Interviewer: A lone glutamate sits at one end of a helical patch of lysines, arginine and greasy side chains. That is our site on a DUF4160 domain-containing protein from Lachnospiraceae, and the binder is a nanobody, numbered straight along its chain.

The target sequence: MPVPQFNCFFGLRIFYWSKEGRPLEPIHFHVAKRPREHSTKVWILEDRSLKVEYISDDIDKKTLSRVLVMMEQYVNEYISEWEDFFGERATYIKDH

The starting nanobody: EVQLVESGGGLVQAGGSLRLSCVASGITSSNYDMAWYRQPPGNERDWVATILRRSIIYADSVKGRFTVSRDNAKNTLYLQMNSLEPEDTATYYCWDFGYDIWGQGTLVTVSS

Predicted starting complex, target first:
């Protein structure tokens, strides 16, 4: 499956890899201008907050912040997309 | 009409703490999306942290040391800075996403 192009905000793509290995990781999305290995990684938590795992050094931080605003606003749509694609309920990292 | 005013900067020794404030005037307290940036001497503004409705995201360089909070009754965004290092020396700015405005900044100097 090619990388999903669910949203493209401010020149950045929000995507996930179609093959995440097994067992399936907790729900997360990447943000990049072009999808590649080690793209910025963002976890969605069970309370619908976002946690950034890492930020790639080629991404503009002001633009990333604007994308994160949009991701949080549409978080339920991203959860639905993940669950529909993988055919499983999302799991969430435990981050207090 | 809409203004952001940072305060709380100053001279502090390495390992010390400071709390910065960003007071918003001329806007509603319901604006959720704001950020802290800093500009080290002779450098461009660098991202520090973003606060959203449900999320707070930090740059790796400050994670674990800096904490953002907000008091909506006072229209004030805070940045609690702990374990300060000389590399944290910068003018600190708050930024409002909705109005796309910056404050005038507050200088933080961390001496070794």
């Amino acid at each position: 499956m090619p990388v999903p192009q669910f949203n493209c905000f401010f020149g950045l793509r929000i995507f996930y890899w179609s093959k995440e290995g097994r067992p399936l990781e907790p729900i997360h999305f990447h943000v990049a201008k072009r999808p590649r290995e080690h793209s910025t990684k963002v976890w969605i938590l069970e309370d619908r907050s976002l946690k950034v795992e890492y930020i790639s050094d080629d991404i503009d931080k002001k633009t990333l912040s604007r994308v994160l605003v949009m991701m949080e606003q549409y978080v339920n749509e991203y959860i639905s997309e993940w669950e529909d694609f993988f055919g499983e309920r999302a799991t969430y990292i435990k981050d207090h | 009409e809409v203004q952001l005013v940072e305060s709380g900067g100053g001279l502090v020794q390495a390992g010390g703490s400071l709390r910065l404030s960003c007071v918003a005037s001329g806007i509603t307290s319901s604006n959720y999306d704001m950020a802290w940036y800093r500009q080290p001497p002779g450098n461009e503004r660098d991202w520090v942290a973003t606060i959203l409705r449900r999320s707070i995201i930090y740059a790796d360089s400050v994670k674990g040391r800096f904490t953002v909070s907000r008091d909506n009754a006072k229209n004030t965004l805070y940045l609690q800075m702990n374990s300060l290092e000389p590399e944290d020396t910068a003018t600190y700015y708050c930024w409002d996403f909705g109005y796309d405005i910056w404050g005038q900044g507050t200088l933080v100097t961390v001496s070794s």

How do they meet?

Designer: Every structure and outcome here is computed, with no assay behind it. That glutamate, target E72, hydrogen-bonds to the binder's CDR2 loop, while binder L52 rests on target L68, V69 and E72. CDR3 lies over target K62, S65, R66 and V69.

Interviewer: The first round is F97G+G98Q, in CDR3. Worth it?

Designer: Probably, yes: a large gain in binding is predicted. F97 lies against target S65, R66 and V69, whereas glycine only grazes V69 and Q73. Position 98 makes no lasting contact either way. The binder shifts, bringing framework W47 onto target K62 and S65. Losing the ring may allow this reseating, though the substitutions aren't separated. This becomes the baseline.

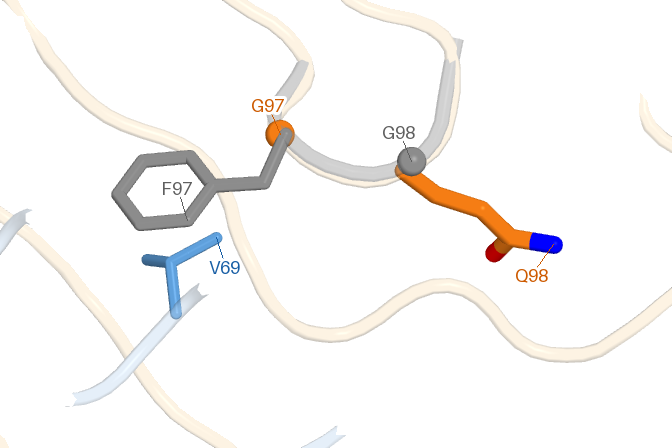
F97G+G98Q near target V69, with the old binder overlaid on the new pose, old side chains gray, new ones orange and target residues blue. Dashes in these pictures mark polar contacts in a single prediction; the description keeps to bonds found in a majority of the models.

Interviewer: Does R53Y+G97W reduce the binder's hold?

Designer: Yes, the predicted hold is greatly reduced, with no reliable pose. In CDR2, R53 rests on target S49. Tyrosine removes a positive charge near an acidic region, and tryptophan may crowd target V69.

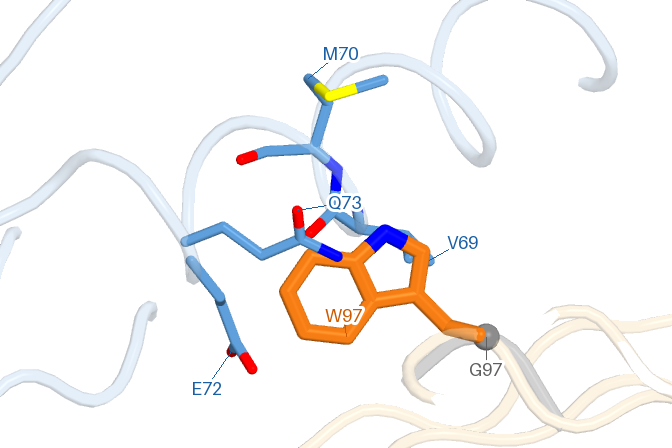
G97W overlaid on the baseline pose, near target V69 and Q73.

Interviewer: Does L52K+G97I do anything to binding?

Designer: It is predicted to weaken it sharply, leaving no dependable placement. L52 covers target L68 and V69, so lysine would plausibly bring a charge onto a greasy surface. Isoleucine at 97 could contribute too.

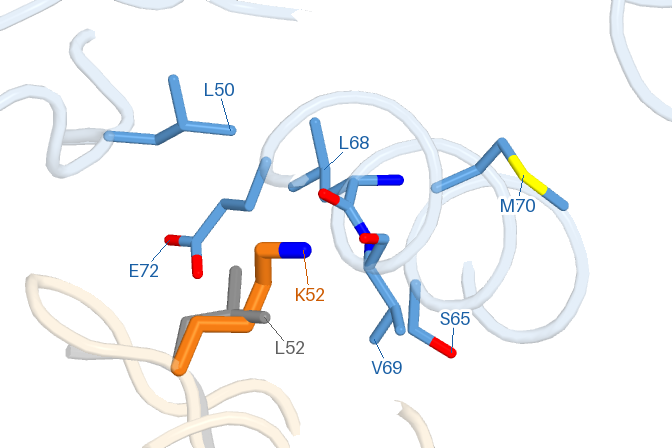
L52K overlaid on the baseline pose, near target L68 and V69.

Interviewer: Does S29I+D33P+G97F leave binding intact?

Designer: No, predicted binding is badly impaired. In CDR1, position 29 stays clear of the target, and proline keeps D33's contact with target V69 while removing a like charge near E72. F97 also meets V69. However, binder W47 leaves target S65, and binder S55 loses its hydrogen bond to target V52's backbone, which may outweigh that relief.

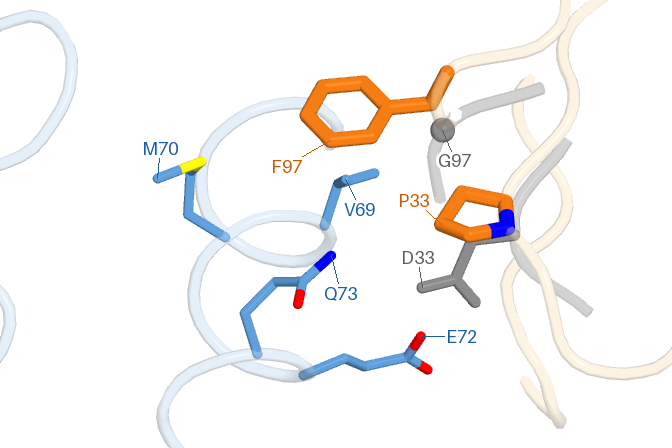
D33P+G97F near target V69 and E72.

Interviewer: Does binding get worse or better with S55L+Y58F, in CDR2?

Designer: Much worse, by prediction, and the pose becomes uncertain. Y58 only brushes target K61. I suspect S55 more, since leucine has no hydroxyl to offer the target strand's backbone at V52.

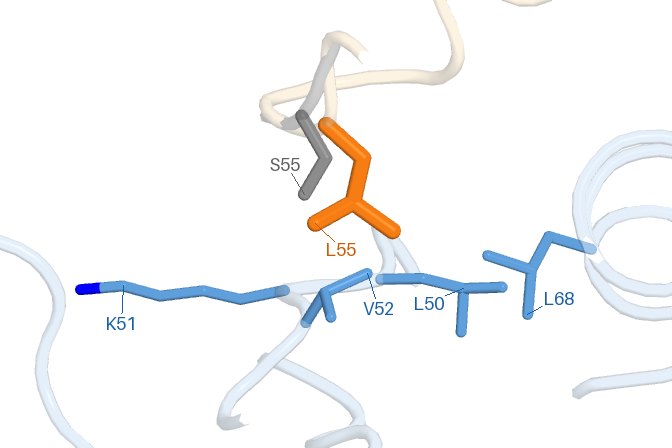
S55L overlaid on the baseline pose, near target L50 and V52.

Interviewer: Is D33F+S55H worse than the baseline?

Designer: Yes, it is predicted to be far worse, with no trustworthy pose. Histidine can hydrogen-bond, but may be too large for serine's place by target V52. Phenylalanine also adds bulk where D33 meets target V69.

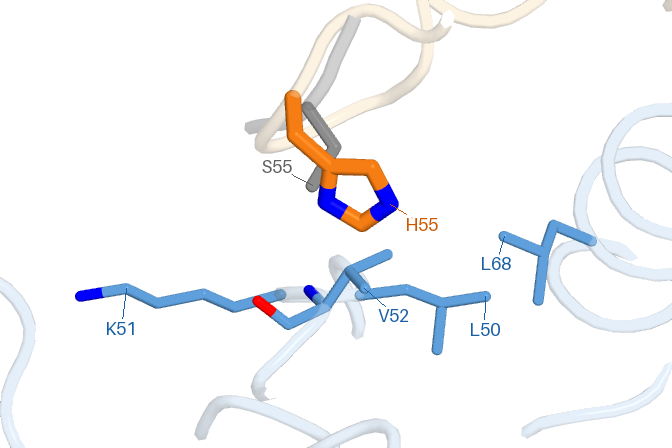
S55H overlaid on the baseline pose, near target L50 and V52.

Interviewer: Is L52F+R53W+I57T worth making?

Designer: Probably not; binding is predicted to fall steeply, with no settled pose. Rings replace the side chains touching target L68, V69 and S49, while threonine shrinks the one on target K61 and S65. Any of these could spoil CDR2's fit.

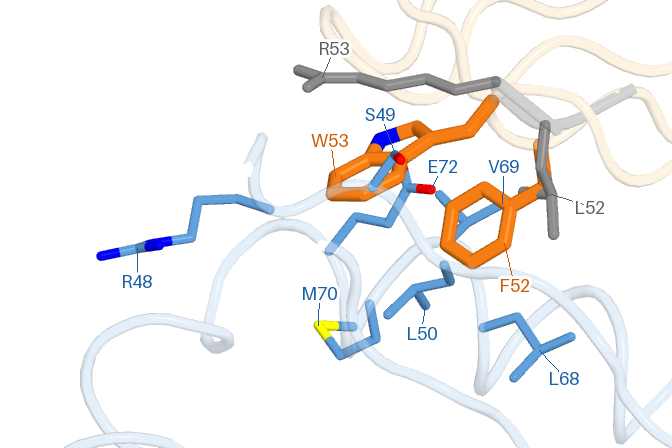
R53W+L52F overlaid on the baseline pose, near target S49, L68 and V69.

Interviewer: Does S55V+I57E loosen the hold?

Designer: Yes, greatly, in a prediction that finds no firm placement. Valine cannot make serine's bond to target V52. Glutamate might pair with target K61, but gives up isoleucine's nonpolar packing against the helix.

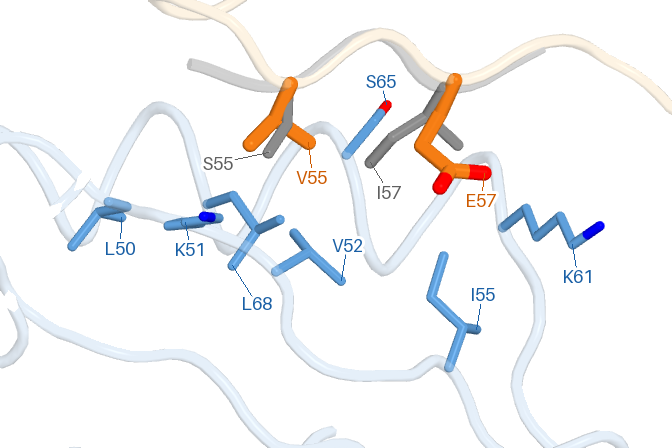
I57E+S55V overlaid on the baseline pose, near target V52, K61 and S65.

Interviewer: Does L52D+R54K affect binding at all?

Designer: Yes, a severe weakening is predicted, and the pose is unresolved. R54 forms salt bridges with target D47 and D95 and a hydrogen bond to S49. Lysine keeps that charge, so aspartate against target L68 and V69, near acidic E72, seems the likelier problem.

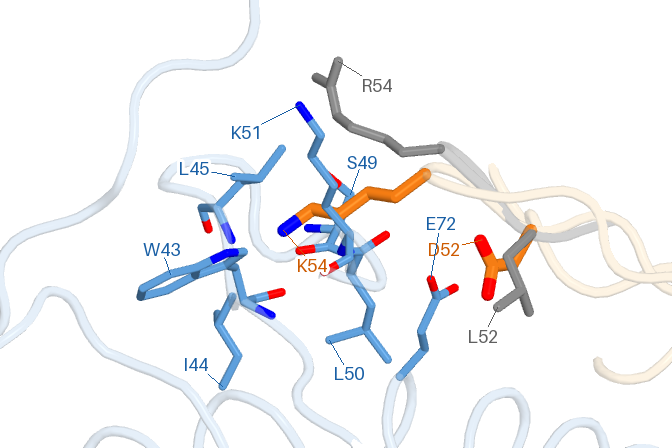
R54K+L52D overlaid on the baseline pose, near target L45, S49 and E72.

Interviewer: Does binding survive Y32P+R53K+Y99E?

Designer: Yes, and it is predicted to improve. Positions 32 and 99 make no lasting target contact before or after. K53 keeps arginine's contact with target S49 and adds a salt bridge to E72. Binder R54 gains target K51, while binder L52 slips off V69. The bridge is a plausible cause, though the other substitutions could reshape their loops. All three enter the baseline.

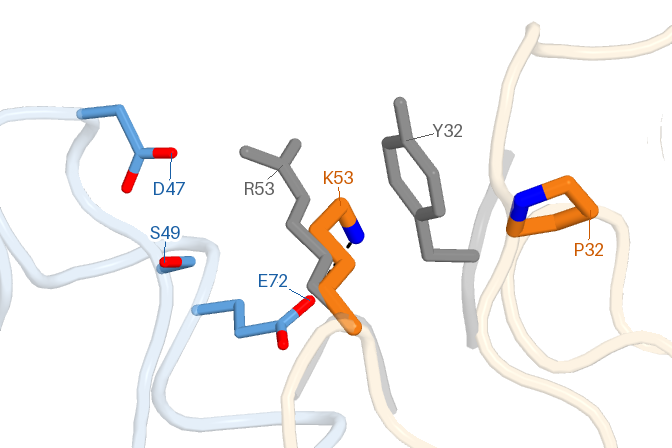
R53K+Y32P near target D47, S49 and E72.

Interviewer: Better or worse with L52F+S55Q+G97N?

Designer: Most likely far worse, as the prediction yields no convincing pose. S55 both touches and hydrogen-bonds to target V52, and glutamine may be too long for that. The ring by target L68 and asparagine by V69 are also suspects.

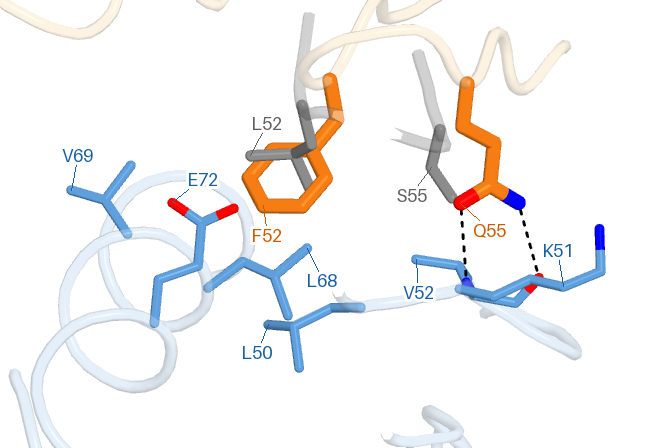
S55Q+L52F near target V52, L68 and V69.

Interviewer: Does L52F+I57L+Y58F fall below the baseline?

Designer: Yes, far below in predicted binding. F52 spreads from target L68 onto S65 and V69, L57 trades target I55 and K61 for L64, and F58 still grazes K61. The binder shifts, losing T50's packing on target S65 and K53's bridge to E72. The ring's wider contact may come at its neighbors' expense.

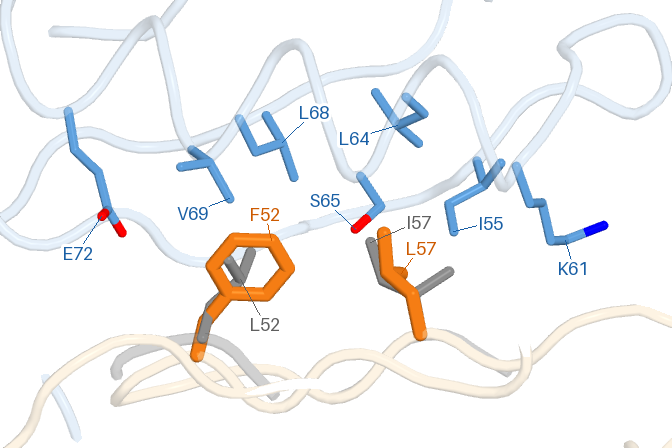
I57L+L52F near target L64, S65, L68 and V69.

Interviewer: Is D33L+Y58F+G97N worthwhile?

Designer: Probably not; a large loss is predicted, without a credible pose. Leucine should suit target V69 and removes D33's repulsion with E72, while positions 58 and 97 hardly touch the target. The contacts don't explain this one.

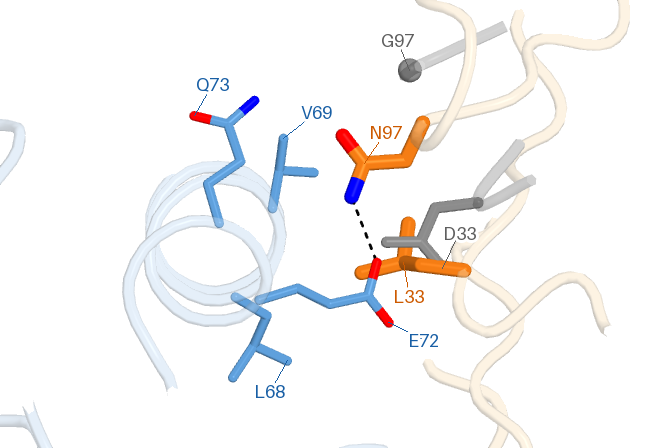
D33L+G97N near target V69, E72 and Q73.

Interviewer: Does L52I+I57Y weaken the hold?

Designer: Yes, the modelled hold drops sharply and no clear pose emerges. Isoleucine moves the branch point of the side chain on target L68, and tyrosine enlarges the one among target I55, K61 and S65. Shape may matter as much as greasiness.

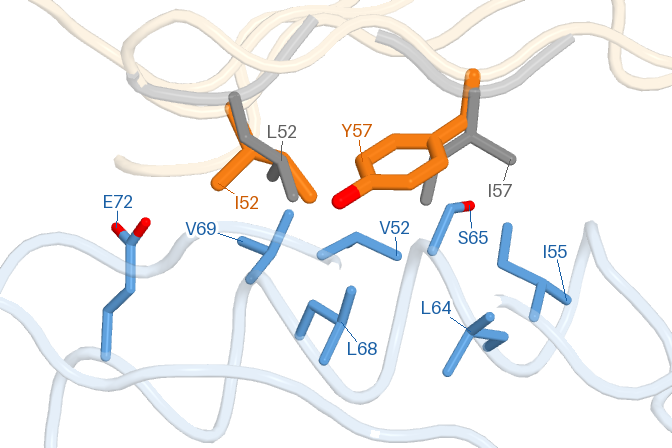
I57Y+L52I overlaid on the baseline pose, near target I55, S65 and L68.

Interviewer: Does R54I+Q98N do anything?

Designer: Not really, it is predicted to be neutral. Isoleucine gives up arginine's bridge to target D47 and its hydrogen bonds, but keeps packing on L45, S49 and K51 and adds L50. N98 just brushes target Q73. Packing seems able to replace the polar contacts. The baseline stays.

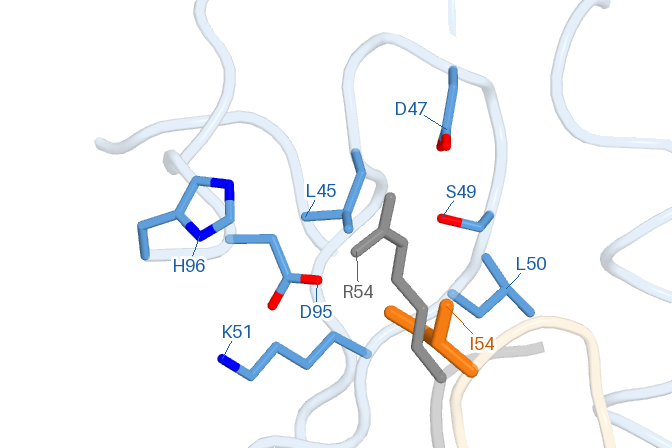
R54I near target L45, D47, S49, L50 and K51.

Interviewer: Does Y58F+G97L preserve binding?

Designer: Yes, predicted binding is essentially untouched. F58 loses a faint contact with target K61. L97 rests on target S65, and its backbone hydrogen-bonds to R66. As the binder shifts, its Y37 bonds to target K62's backbone, while its W47 trades target K62 and S65 for I55. Gains and losses seem to cancel, so glycine is not essential. Neither substitution is kept.

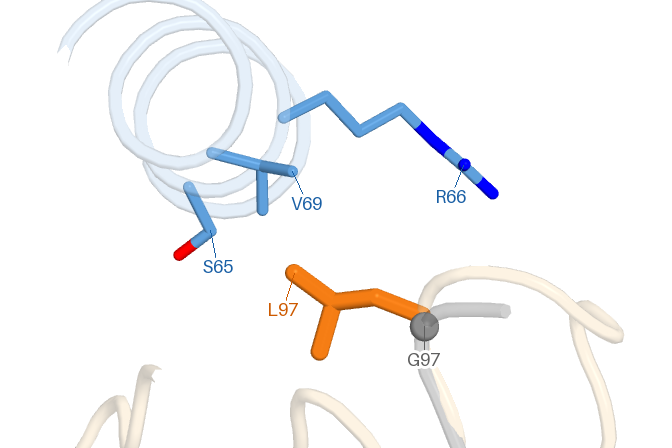
G97L near target S65, R66 and V69, with the old binder overlaid on the new pose.

Interviewer: Which way does L52E+R54K+G97D move binding?

Designer: Far down, by prediction, with no reliable placement. Acids replace the leucine on target L68 and the glycine by V69, both near E72. Since position 54 can do without arginine, I suspect those charges more than the lysine.

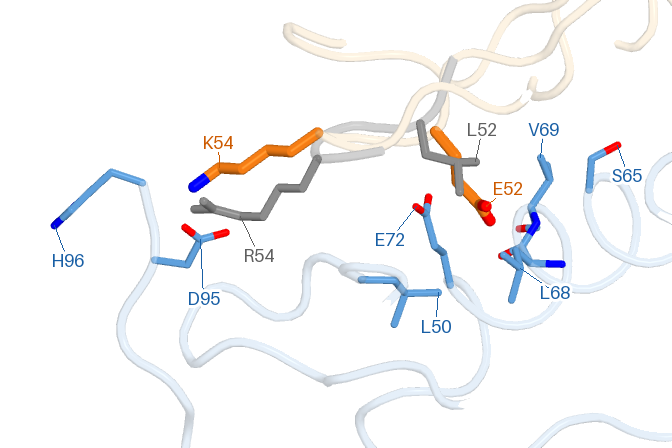
R54K+L52E overlaid on the baseline pose, near target L68, E72 and D95.

Interviewer: Is S55M+I57F+Y58F worse than the baseline?

Designer: Yes, it is predicted to be much worse, and the pose is undetermined. Y58F has been tolerated elsewhere, which points toward the lost hydroxyl at target V52 or the ring beside target I55 and S65.

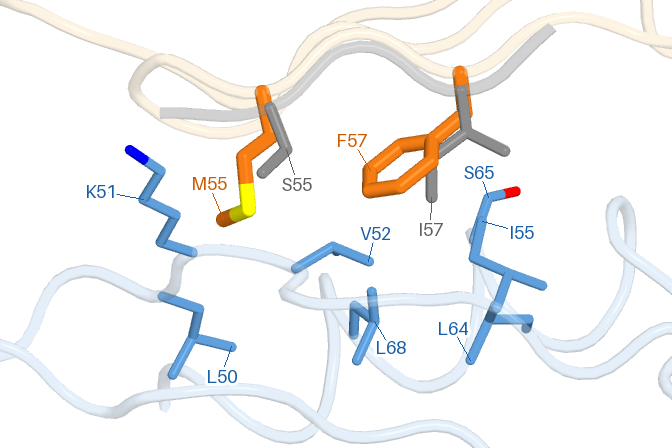
I57F+S55M overlaid on the baseline pose, near target V52, I55 and S65.

Interviewer: And D33Y+R54L+Y58N, worth it?

Designer: Probably not; a steep fall is predicted. Y33 still meets target V69, and N58 leaves K61. L54 loses target L45, K51 and the D47 bridge, settling on R48, S49 and E72. The shift also pulls binder W47 off target K62 and S65. Isoleucine does without that bridge, so its loss alone is an unlikely explanation.

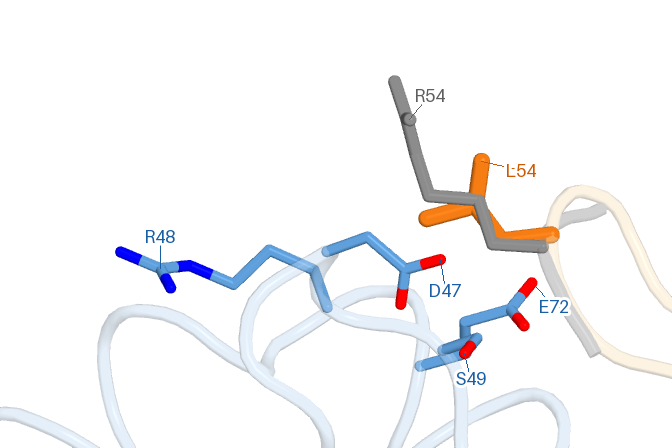
R54L near target D47, R48, S49 and E72, with the old binder overlaid on the new pose.

Interviewer: Which design comes out best?

Designer: The one carrying Y32P+R53K+F97G+G98Q+Y99E, with a confidently modelled interface and far better predicted binding than the start.

Its sequence: EVQLVESGGGLVQAGGSLRLSCVASGITSSNPDMAWYRQPPGNERDWVATILKRSIIYADSVKGRFTVSRDNAKNTLYLQMNSLEPEDTATYYCWDGQEDIWGQGTLVTVSS

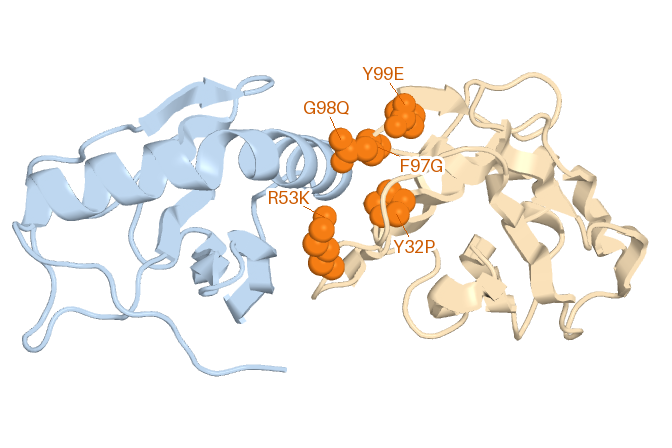
The final complex, with the target pale blue, the binder pale orange and side chains changed from the start as orange spheres.

Interviewer: So what does this target want?

Designer: The predictions favor a CDR2 fitted between helix and strand: leucine at 52 on target L68, lysine at 53 pairing with E72, serine at 55 bonding to target V52's backbone, and isoleucine at 57 against target I55, K61 and S65. Position 54 can use arginine's polar contacts or isoleucine's packing. Around these, binder W47 and T50 meet target S65, binder D60 pairs with K61, and binder W95 covers V69.

They favor glycine or leucine at 97 over an aromatic ring, and disfavor charge at 52, bulkier side chains at 55 and rings at 52 or 57. Every replacement at 33 also fares badly, despite aspartate's nearness to target E72. These substitutions all come in groups, so each individual preference remains an inference.